# Editing a nanobody against a Ner winged helix-turn-helix protein

The target is a Ner winged helix-turn-helix DNA-binding domain-containing protein from Deltaproteobacteria bacterium RIFOXYD12_FULL_56_24.

Target sequence: MDNQKPPQKPAERRAWIKYRLELAGYNFAKLSREHGLYRTAAKIALDKPYPRMERAIAEKIGVPPEVIWPERYQPVKQNSKRRRHKQ

Starting nanobody, numbered sequentially along the chain: QVQLVESGGGLVQPGGSLRLSCAASGFTSSKEIMGWFRQDPGKEREFVAALDWKGSITAYADSVKGRFTISRDNAKNTLYLQMNNPKPEDTAVYYCARRYGYSITSPSRLYFYWGQGTQVTVSS

In silico complex, binder last:
Amino acid sequence: MDNQKPPQKPAERRAWIKYRLELAGYNFAKLSREHGLYRTAAKIALDKPYPRMERAIAEKIGVPPEVIWPERYQPVKQNSKRRRHKQ
Amino acid sequence: QVQLVESGGGLVQPGGSLRLSCAASGFTSSKEIMGWFRQDPGKEREFVAALDWKGSITAYADSVKGRFTISRDNAKNTLYLQMNNPKPEDTAVYYCARRYGYSITSPSRLYFYWGQGTQVTVSS
Repeated sequence: MDNQKPPQKPAERRAWIKYRLELAGYNFAKLSREHGLYRTAAKIALDKPYPRMERAIAEKIGVPPEVIWPERYQPVKQNSKRRRHKQ
Repeated sequence: QVQLVESGGGLVQPGGSLRLSCAASGFTSSKEIMGWFRQDPGKEREFVAALDWKGSITAYADSVKGRFTISRDNAKNTLYLQMNNPKPEDTAVYYCARRYGYSITSPSRLYFYWGQGTQVTVSS
């Protein structure tokens, strides 16, 4: 059962992220505040692309952001808008 | 496809030495911590040692400090645990583990990738 991937269904993934943050001693408000942001900022990443907060969440829960949200980190393609997550 | 594969376990005499290896493949992130954990039957995995992605920051459990050394060979994508002066209480299944981020001292539940484990038995 080792090396399971994160759940990809939206409600399951949201719950899984929250659970792993709690294991690390965090909630979304605490994480947002640690980054100098309003208390709901980190939670926005659950609903839409937000590279800064995606990296912050990933670092706390120990899973790369491209593994949590593979649909947000696709390689550049001919006819799709590119997303680049830097810094 | 990411993979961690441990090797080097076996039987060792007290006061001897043994080196464990963990070959990593398929990982693309550079910001990851690697570590060793060990487990007795029926117990949770116990932290042994961890090394940051640069190989410059290490952490050890008190029970192994001065006897075990964690290291890595970046050219081979391989993590090592050098076990010097092993004792019978070091007998366990040893697991290689990897997590994204910077926290060098994380409990096992915060590591995401694991190897299959390798048995180390220290004879009395």

All structures and effects on binding here are computed predictions, and none has been tested by experiment.

## Variant 1

Q: In the binder's CDR3 loop, Y100 lies across target A58, E59 and G62 through P65, with a backbone hydrogen bond to G62. Binder R109 hydrogen-bonds to target L23's backbone, L110 rests on target L23 and A24, and Y113 grazes target N3, P64 and V67. What does Y100K/R109N/L110E/Y113K do?

A: Predicted affinity falls sharply, so the starting design remains the running best. No reliable pose emerges. Charged side chains probably suit these largely nonpolar patches poorly.

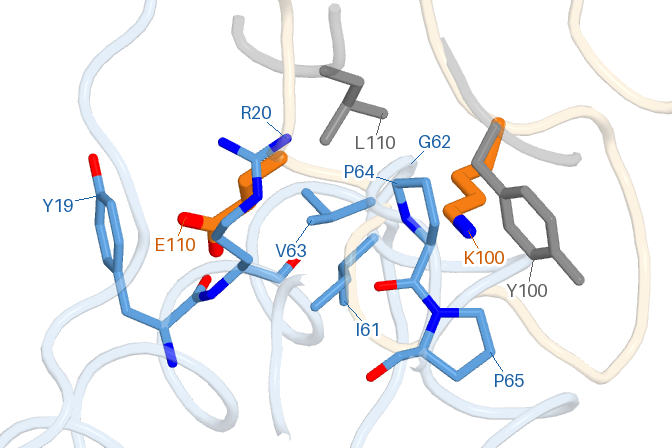
Y100K and L110E overlaid on the earlier pose near target R20 and I61 through P65, with old side chains gray, new ones orange and target residues blue. The close-ups each come from a single predicted structure, whose polar contacts are dashed; the text follows the consensus of the predictions, so the two can differ.

## Variant 2

Q: Binder F112 touches target Q4, K5, P6, W16 and V63, R109 bonds to target L23, and T105 in CDR3 has no steady contact. How does T105V/R109L/F112Y fare?

A: It outperforms the start in silico and becomes the running best. L109 lies against target L23 and makes a backbone hydrogen bond to target R20. Y112 sits on target V63 and P64, L110 gains target I61, and V105 stays off the interface. Better nonpolar packing may explain the gain, though no edit is isolated.

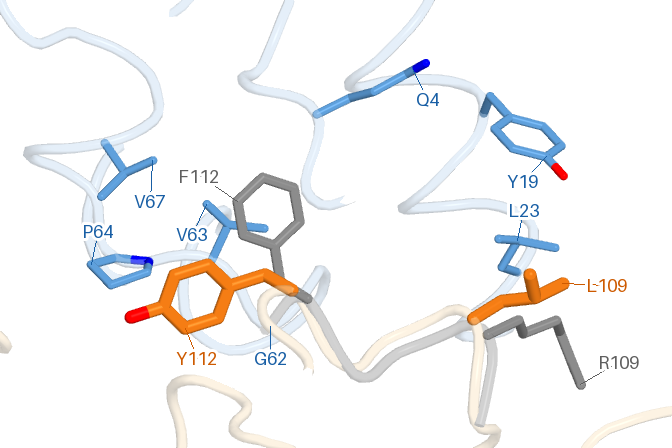
F112Y and R109L near target L23, V63 and P64.

## Variant 3

Q: Binder L110 now nestles among target R20, L23, A24 and I61, Y113 touches target N3, and Y100 still covers the patch around target G62. What follows from Y100N/L110A/Y113H?

A: It scores far below the running best and is dropped. The binder cannot be placed with confidence. Asparagine and alanine are much smaller than the residues they replace and plausibly leave both patches underfilled.

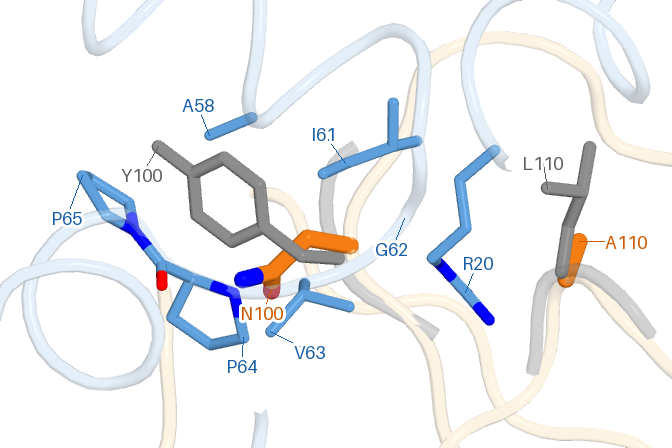
Y100N and L110A overlaid on the earlier pose near target R20 and I61 through P65.

## Variant 4

Q: In CDR3, binder R99 hydrogen-bonds to the backbone of target E59 and K60 and touches G62. Binder Y111 brushes target R20, L110 sits beside target I61, and Y113 meets target N3. What about R99S/L110I/Y111R/Y113H?

A: Predicted affinity decreases greatly, and the running best stands. The pose is uncertain. Arginine can reach backbone carbonyls near the end of a target helix, and serine is probably too short to do so.

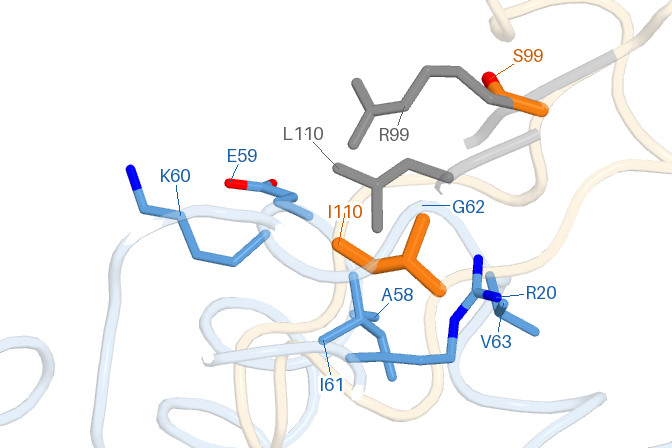
L110I and R99S overlaid on the earlier pose near target R20 and E59 through G62.

## Variant 5

Q: Binder E32, in CDR1, only skims target P64, while Y100 and L110 make broad contacts around target G62 and L23. Where does E32V/Y100N/L110V land?

A: It lands far below the running best in silico and is discarded. No dependable pose is found. Shrinking both central side chains likely matters more than the peripheral edit.

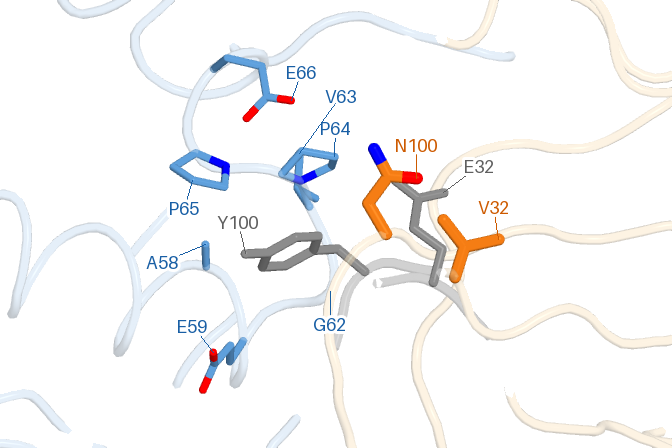
Y100N and E32V overlaid on the earlier pose near target G62 through E66.

## Variant 6

Q: Binder Y102, in CDR3, leans on target E59. Binder I33 in CDR1, I57 in CDR2 and S103 in CDR3 make no lasting target contact. What comes of I33T/I57S/Y102S/S103T?

A: Predicted affinity rises sharply, making this the running best. None of the new residues touches the target steadily. Binder Y112 trades target P64 for V67, Y113 moves from target N3 to P64, and L109 loses its bond to target R20. These shifts do not explain so large a gain. Smaller, polar side chains may help the loops settle, but that is conjecture.

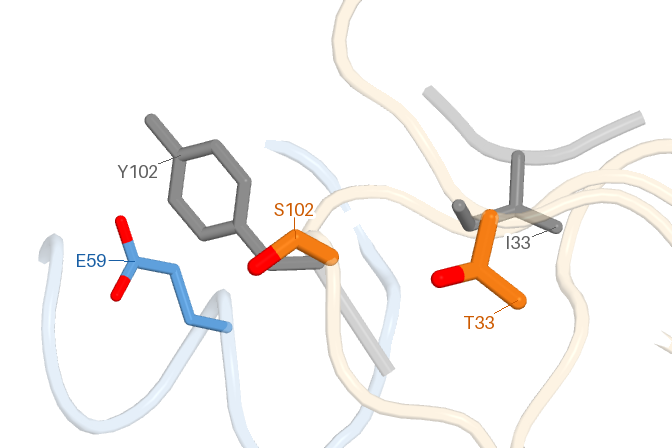
Y102S and I33T, shown with target E59.

## Variant 7

Q: Binder L109 rests on target L23, Y112 on target K5, V63 and V67, and Y113 on target P64. What is the effect of L109I/Y112I/Y113F?

A: It underperforms heavily in silico and is set aside. I112 keeps only target V63, F113 has no steady contact, and L110 loses target I61. I109 exchanges its packing for backbone hydrogen bonds to target Q4 and R20, and T103 bonds to target K60. The new bonds apparently fail to offset the lost packing.

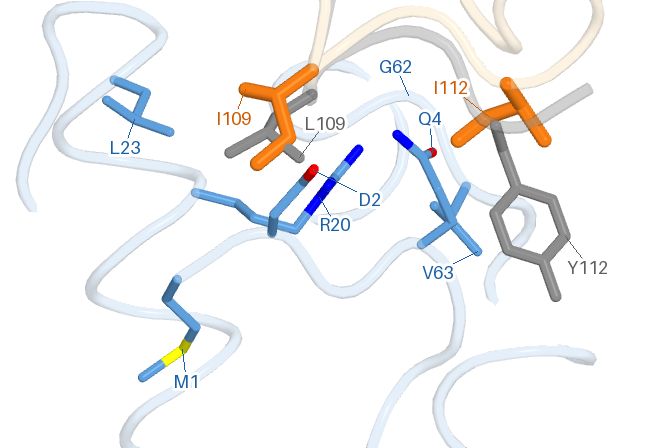
Y112I and L109I near target Q4, R20, L23 and V63.

## Variant 8

Q: Binder Y100 spans the target loop from G62 to P64, and L109 and L110 share target L23. How does Y100M/L109P/L110I compare?

A: It is predicted to bind much more weakly and is not kept. Its placement is unresolved. All the new residues are nonpolar, so shape may matter: methionine lacks a flat ring, proline constrains the backbone, and isoleucine branches earlier than leucine.

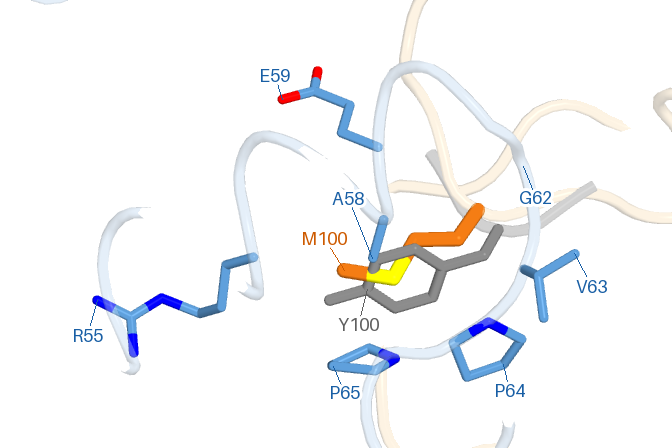
Y100M near target A58, E59 and G62 through P65.

## Variant 9

Q: Binder R99 bonds to target E59 and K60, Y100 covers the adjoining loop, L110 meets target L23 and I61, and Y113 touches target P64. What happens with R99N/Y100D/L110V/Y113F?

A: Predicted affinity falls steeply, leaving the running best unchanged. No trustworthy pose results. Asparagine probably lacks arginine's reach, and aspartate would bring a negative charge close to target E59.

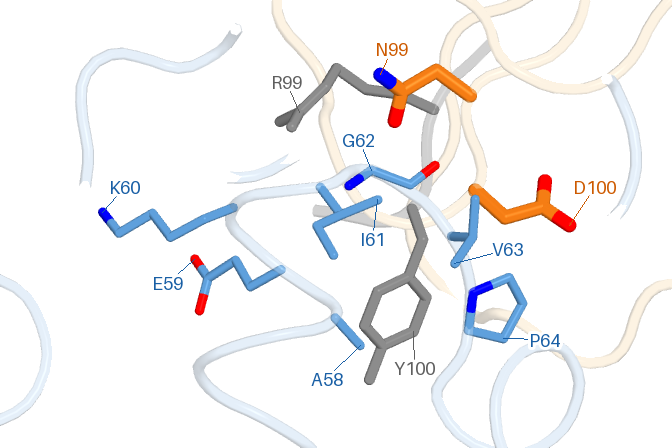
Y100D and R99N near target A58 through P64.

## Variant 10

Q: Binder Y100 and Y112 both contact target V63, while L110 fits between target L23 and I61. What does Y100F/L110W/Y112Q bring?

A: The variant scores far below the running best and is left behind. The pose is too uncertain to read. Phenylalanine keeps a ring at 100, so crowding by W110 or loss of the ring at 112 seems the likelier cause.

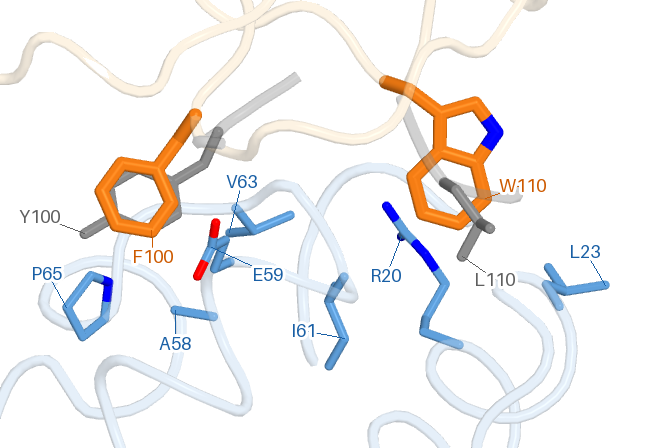
Y100F and L110W near target L23, I61 and V63.

## Variant 11

Q: Binder Y100 lies over target G62 and its neighbors, and L109 and L110 lie against target L23. How does Y100N/L109F/L110Q perform?

A: Predicted affinity decreases markedly, and the edits are dropped. The binder finds no convincing position. Polar amides at 100 and 110 probably replace the nonpolar contacts poorly.

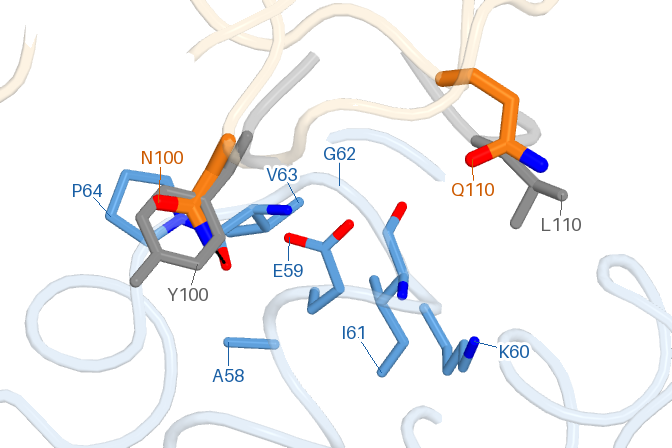
Y100N and L110Q near target A58 through P64.

## Variant 12

Q: Binder R99 bonds to target E59 and K60, and G101 in CDR3 just reaches E59. Binder L109 touches target L23, and Y113 target P64. What should we expect of R99F/G101D/L109W/Y113N?

A: It underperforms badly in silico, so the running best holds. No pose is reliable. Phenylalanine cannot donate arginine's hydrogen bonds and D101 may repel target E59, so this region may suffer even with Y100 and L110 intact.

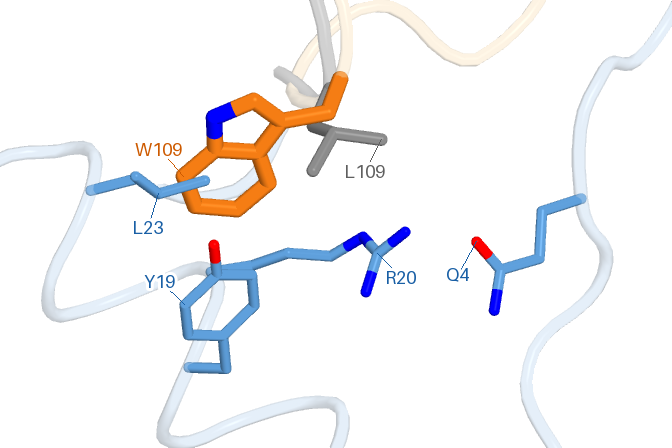
L109W overlaid on the earlier pose near target Q4, Y19, R20 and L23.

## Variant 13

Q: Binder R99 and Y100 flank target G62, L110 occupies the patch by target L23, and Y113 meets target P64. What results from R99Q/Y100N/L110Y/Y113N?

A: It is predicted to bind far more weakly and is not carried forward. The binder adopts a different pose. N100 hydrogen-bonds to target R55, Y73 and the P51 backbone, while Y110 lies on target P51 and Y73 and bonds to the R72 backbone. Q99 and N113 make no steady contact. The edits likely remove what held the earlier pose.

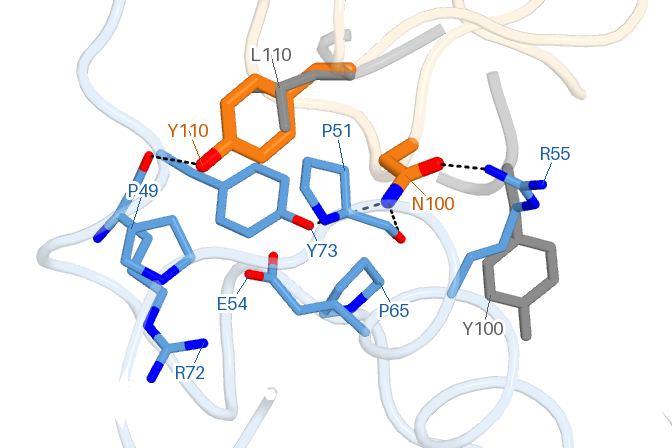
Y100N and L110Y near target P51, R55, R72 and Y73, with the old binder overlaid on the new pose.

## Variant 14

Q: Binder Y100 stretches from target A58 to P65, L109 contacts target L23, and Y113 contacts target P64. What does Y100W/L109T/Y113R do?

A: Predicted affinity falls a long way, and the running best stays. W100 keeps most of the old contacts, including the backbone bond to target G62. T109 swaps target L23 for a backbone bond to R20, L110 loses target R20, and R113 only grazes target N3. Lost packing may outweigh the additions, which include a salt bridge from binder framework R45 to target D2.

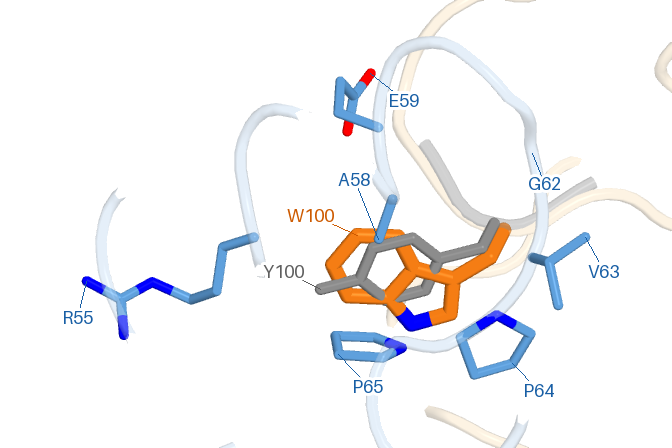
Y100W near target A58, E59 and G62 through P65.

## Variant 15

Q: Binder L109 and L110 cover target L23, with L110 also reaching target R20, A24 and I61. Binder Y113 sits on target P64. How about L109E/L110K/Y113W?

A: It scores well below the running best and is discarded. No clear pose forms. Burying charges against this mostly nonpolar patch is probably costly, and K110 would also lie near target R20.

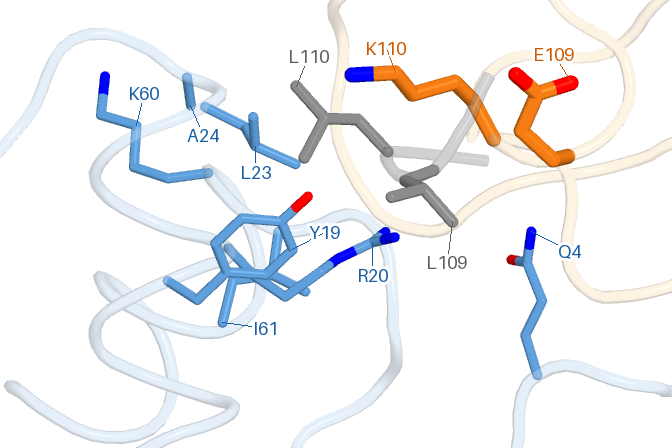
L110K and L109E near target R20, L23, A24 and I61.

## Variant 16

Q: Binder G101 skims target E59, L109 and L110 adjoin target L23, and Y112 contacts target K5, V63 and V67. What follows from G101A/L109E/L110A/Y112F?

A: Predicted affinity decreases sharply, so the edits are not kept. The pose is again doubtful. The starting design held a pose with F112, which casts more suspicion on the other edits, particularly the loss of both leucines.

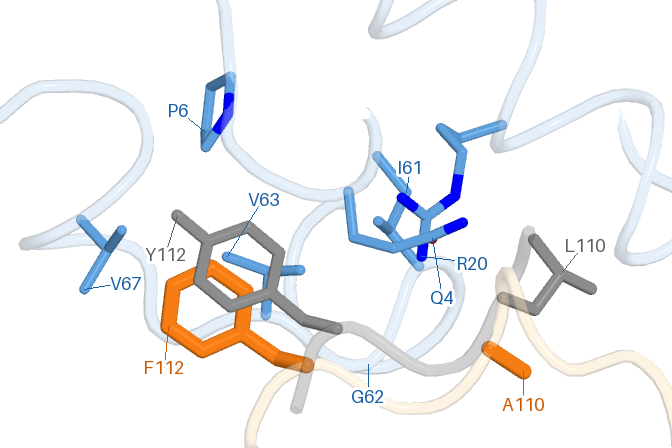
Y112F and L110A near target R20, I61, V63 and V67.

## Variant 17

Q: Binder P107, in CDR3, brushes target L23, which L110 contacts firmly. Binder Y100 and Y113 share target P64. How does Y100R/P107I/L110F/Y113F fare?

A: It underperforms by a wide margin in silico and is dropped. R100 keeps the backbone bond to target G62 and forms a salt bridge with E66, but loses E59 and P65. F110 loses target R20, I107 has no steady contact, and F113 shifts to target N3. Binder L109 leaves target L23 for Q4 and R20. The salt bridge seemingly cannot compensate for the disturbed packing.

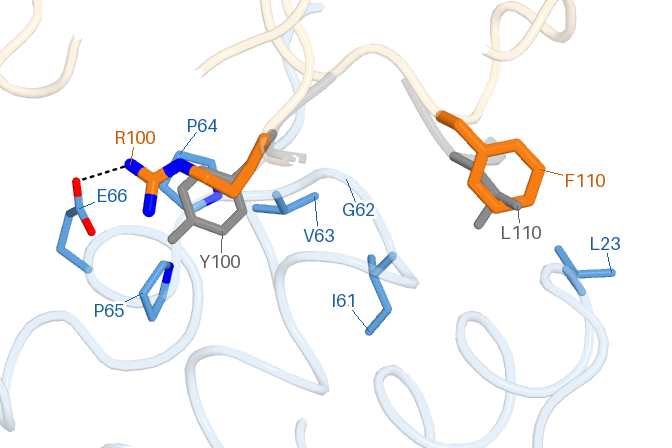
Y100R and L110F near target L23 and I61 through E66.

## Variant 18

Q: Binder Y100 covers the patch around target G62, L109 touches target L23, and L110 contacts target R20, L23, A24 and I61. What is the result of Y100F/L109P/L110Q?

A: It is predicted to bind much more weakly, and the running best is retained. F100 preserves all of tyrosine's contacts. Q110 only brushes the target, and P109 gives up target L23 for a backbone bond to R20. This points to the lost leucines as the likely cause.

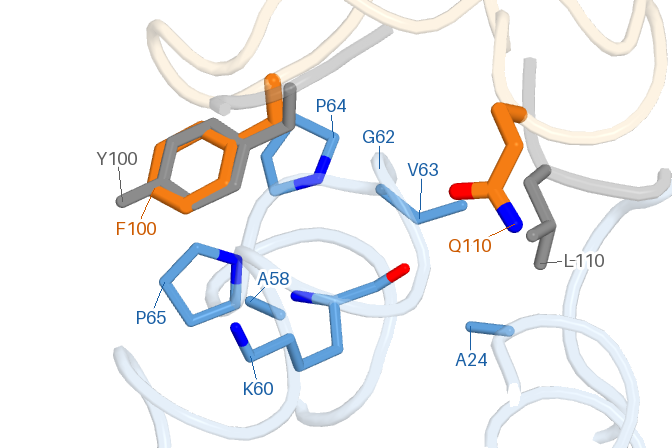
Y100F and L110Q near target A24, K60 and G62 through P65.

## Variant 19

Q: Binder S30, in CDR1, has no steady contact. Binder Y100 spans the patch around target G62, and Y112 touches target K5, V63 and V67. What does S30D/Y100W/Y112F do?

A: It scores below the running best and is not adopted. W100 keeps tyrosine's contacts, F112 exchanges target K5 for P6, and D30 stays off the interface. Binder K31 comes close to target R55, and repulsion between these positive charges may contribute. Keeping the rings and both leucines may be why this loss is milder than the others.

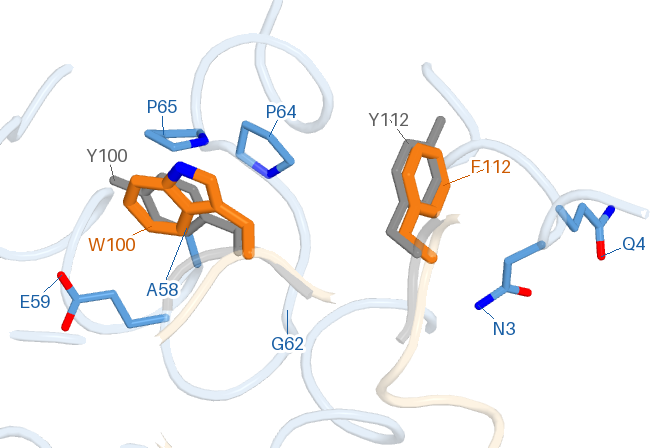
Y100W and Y112F near target Q4, E59, G62 and P64.

## What the predictions favor

The overall best is variant 6, which carries T105V/R109L/F112Y and I33T/I57S/Y102S/S103T and is predicted to bind far more tightly than the start.

Final sequence: QVQLVESGGGLVQPGGSLRLSCAASGFTSSKETMGWFRQDPGKEREFVAALDWKGSSTAYADSVKGRFTISRDNAKNTLYLQMNNPKPEDTAVYYCARRYGSTIVSPSLLYYYWGQGTQVTVSS

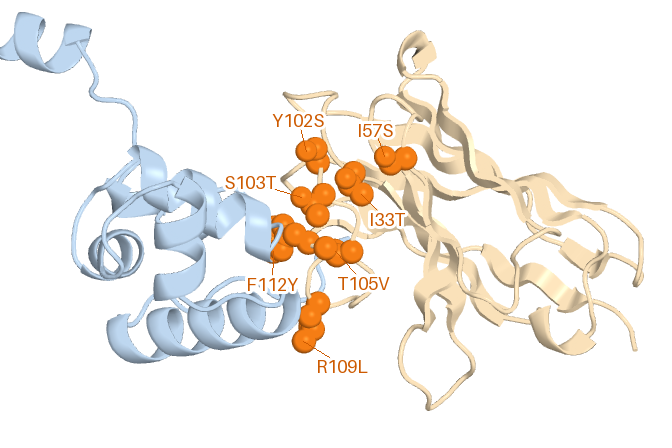
The final complex, with the target pale blue, the binder pale orange and side chains that differ from the start as orange spheres.

CDR3 carries the modeled interface, joined by framework W114 against target N3. Because edits always came in groups, each preference is an inference.

The predictions favor arginine at binder position 99, reaching the backbone of target E59 and K60. At 100 they favor an aromatic ring across target A58, E59 and G62 through P65. Phenylalanine and tryptophan can reproduce these contacts, but neither appears in a variant that outperforms the running best.

Leucines at binder 109 and 110 suit the patch around target L23, with L110 also reaching R20, A24 and I61. Every variant that replaces L110 scores far lower, even with another nonpolar residue. Tyrosines at binder 112 and 113 are favored against target V63, V67 and P64. Small polar residues at binder 33, 57, 102 and 103 are favored as a group, without steady target contact.

The predictions argue against replacing R99, removing the ring at 100, putting charges on the leucine patch, and trading close packing for scattered hydrogen bonds or a salt bridge.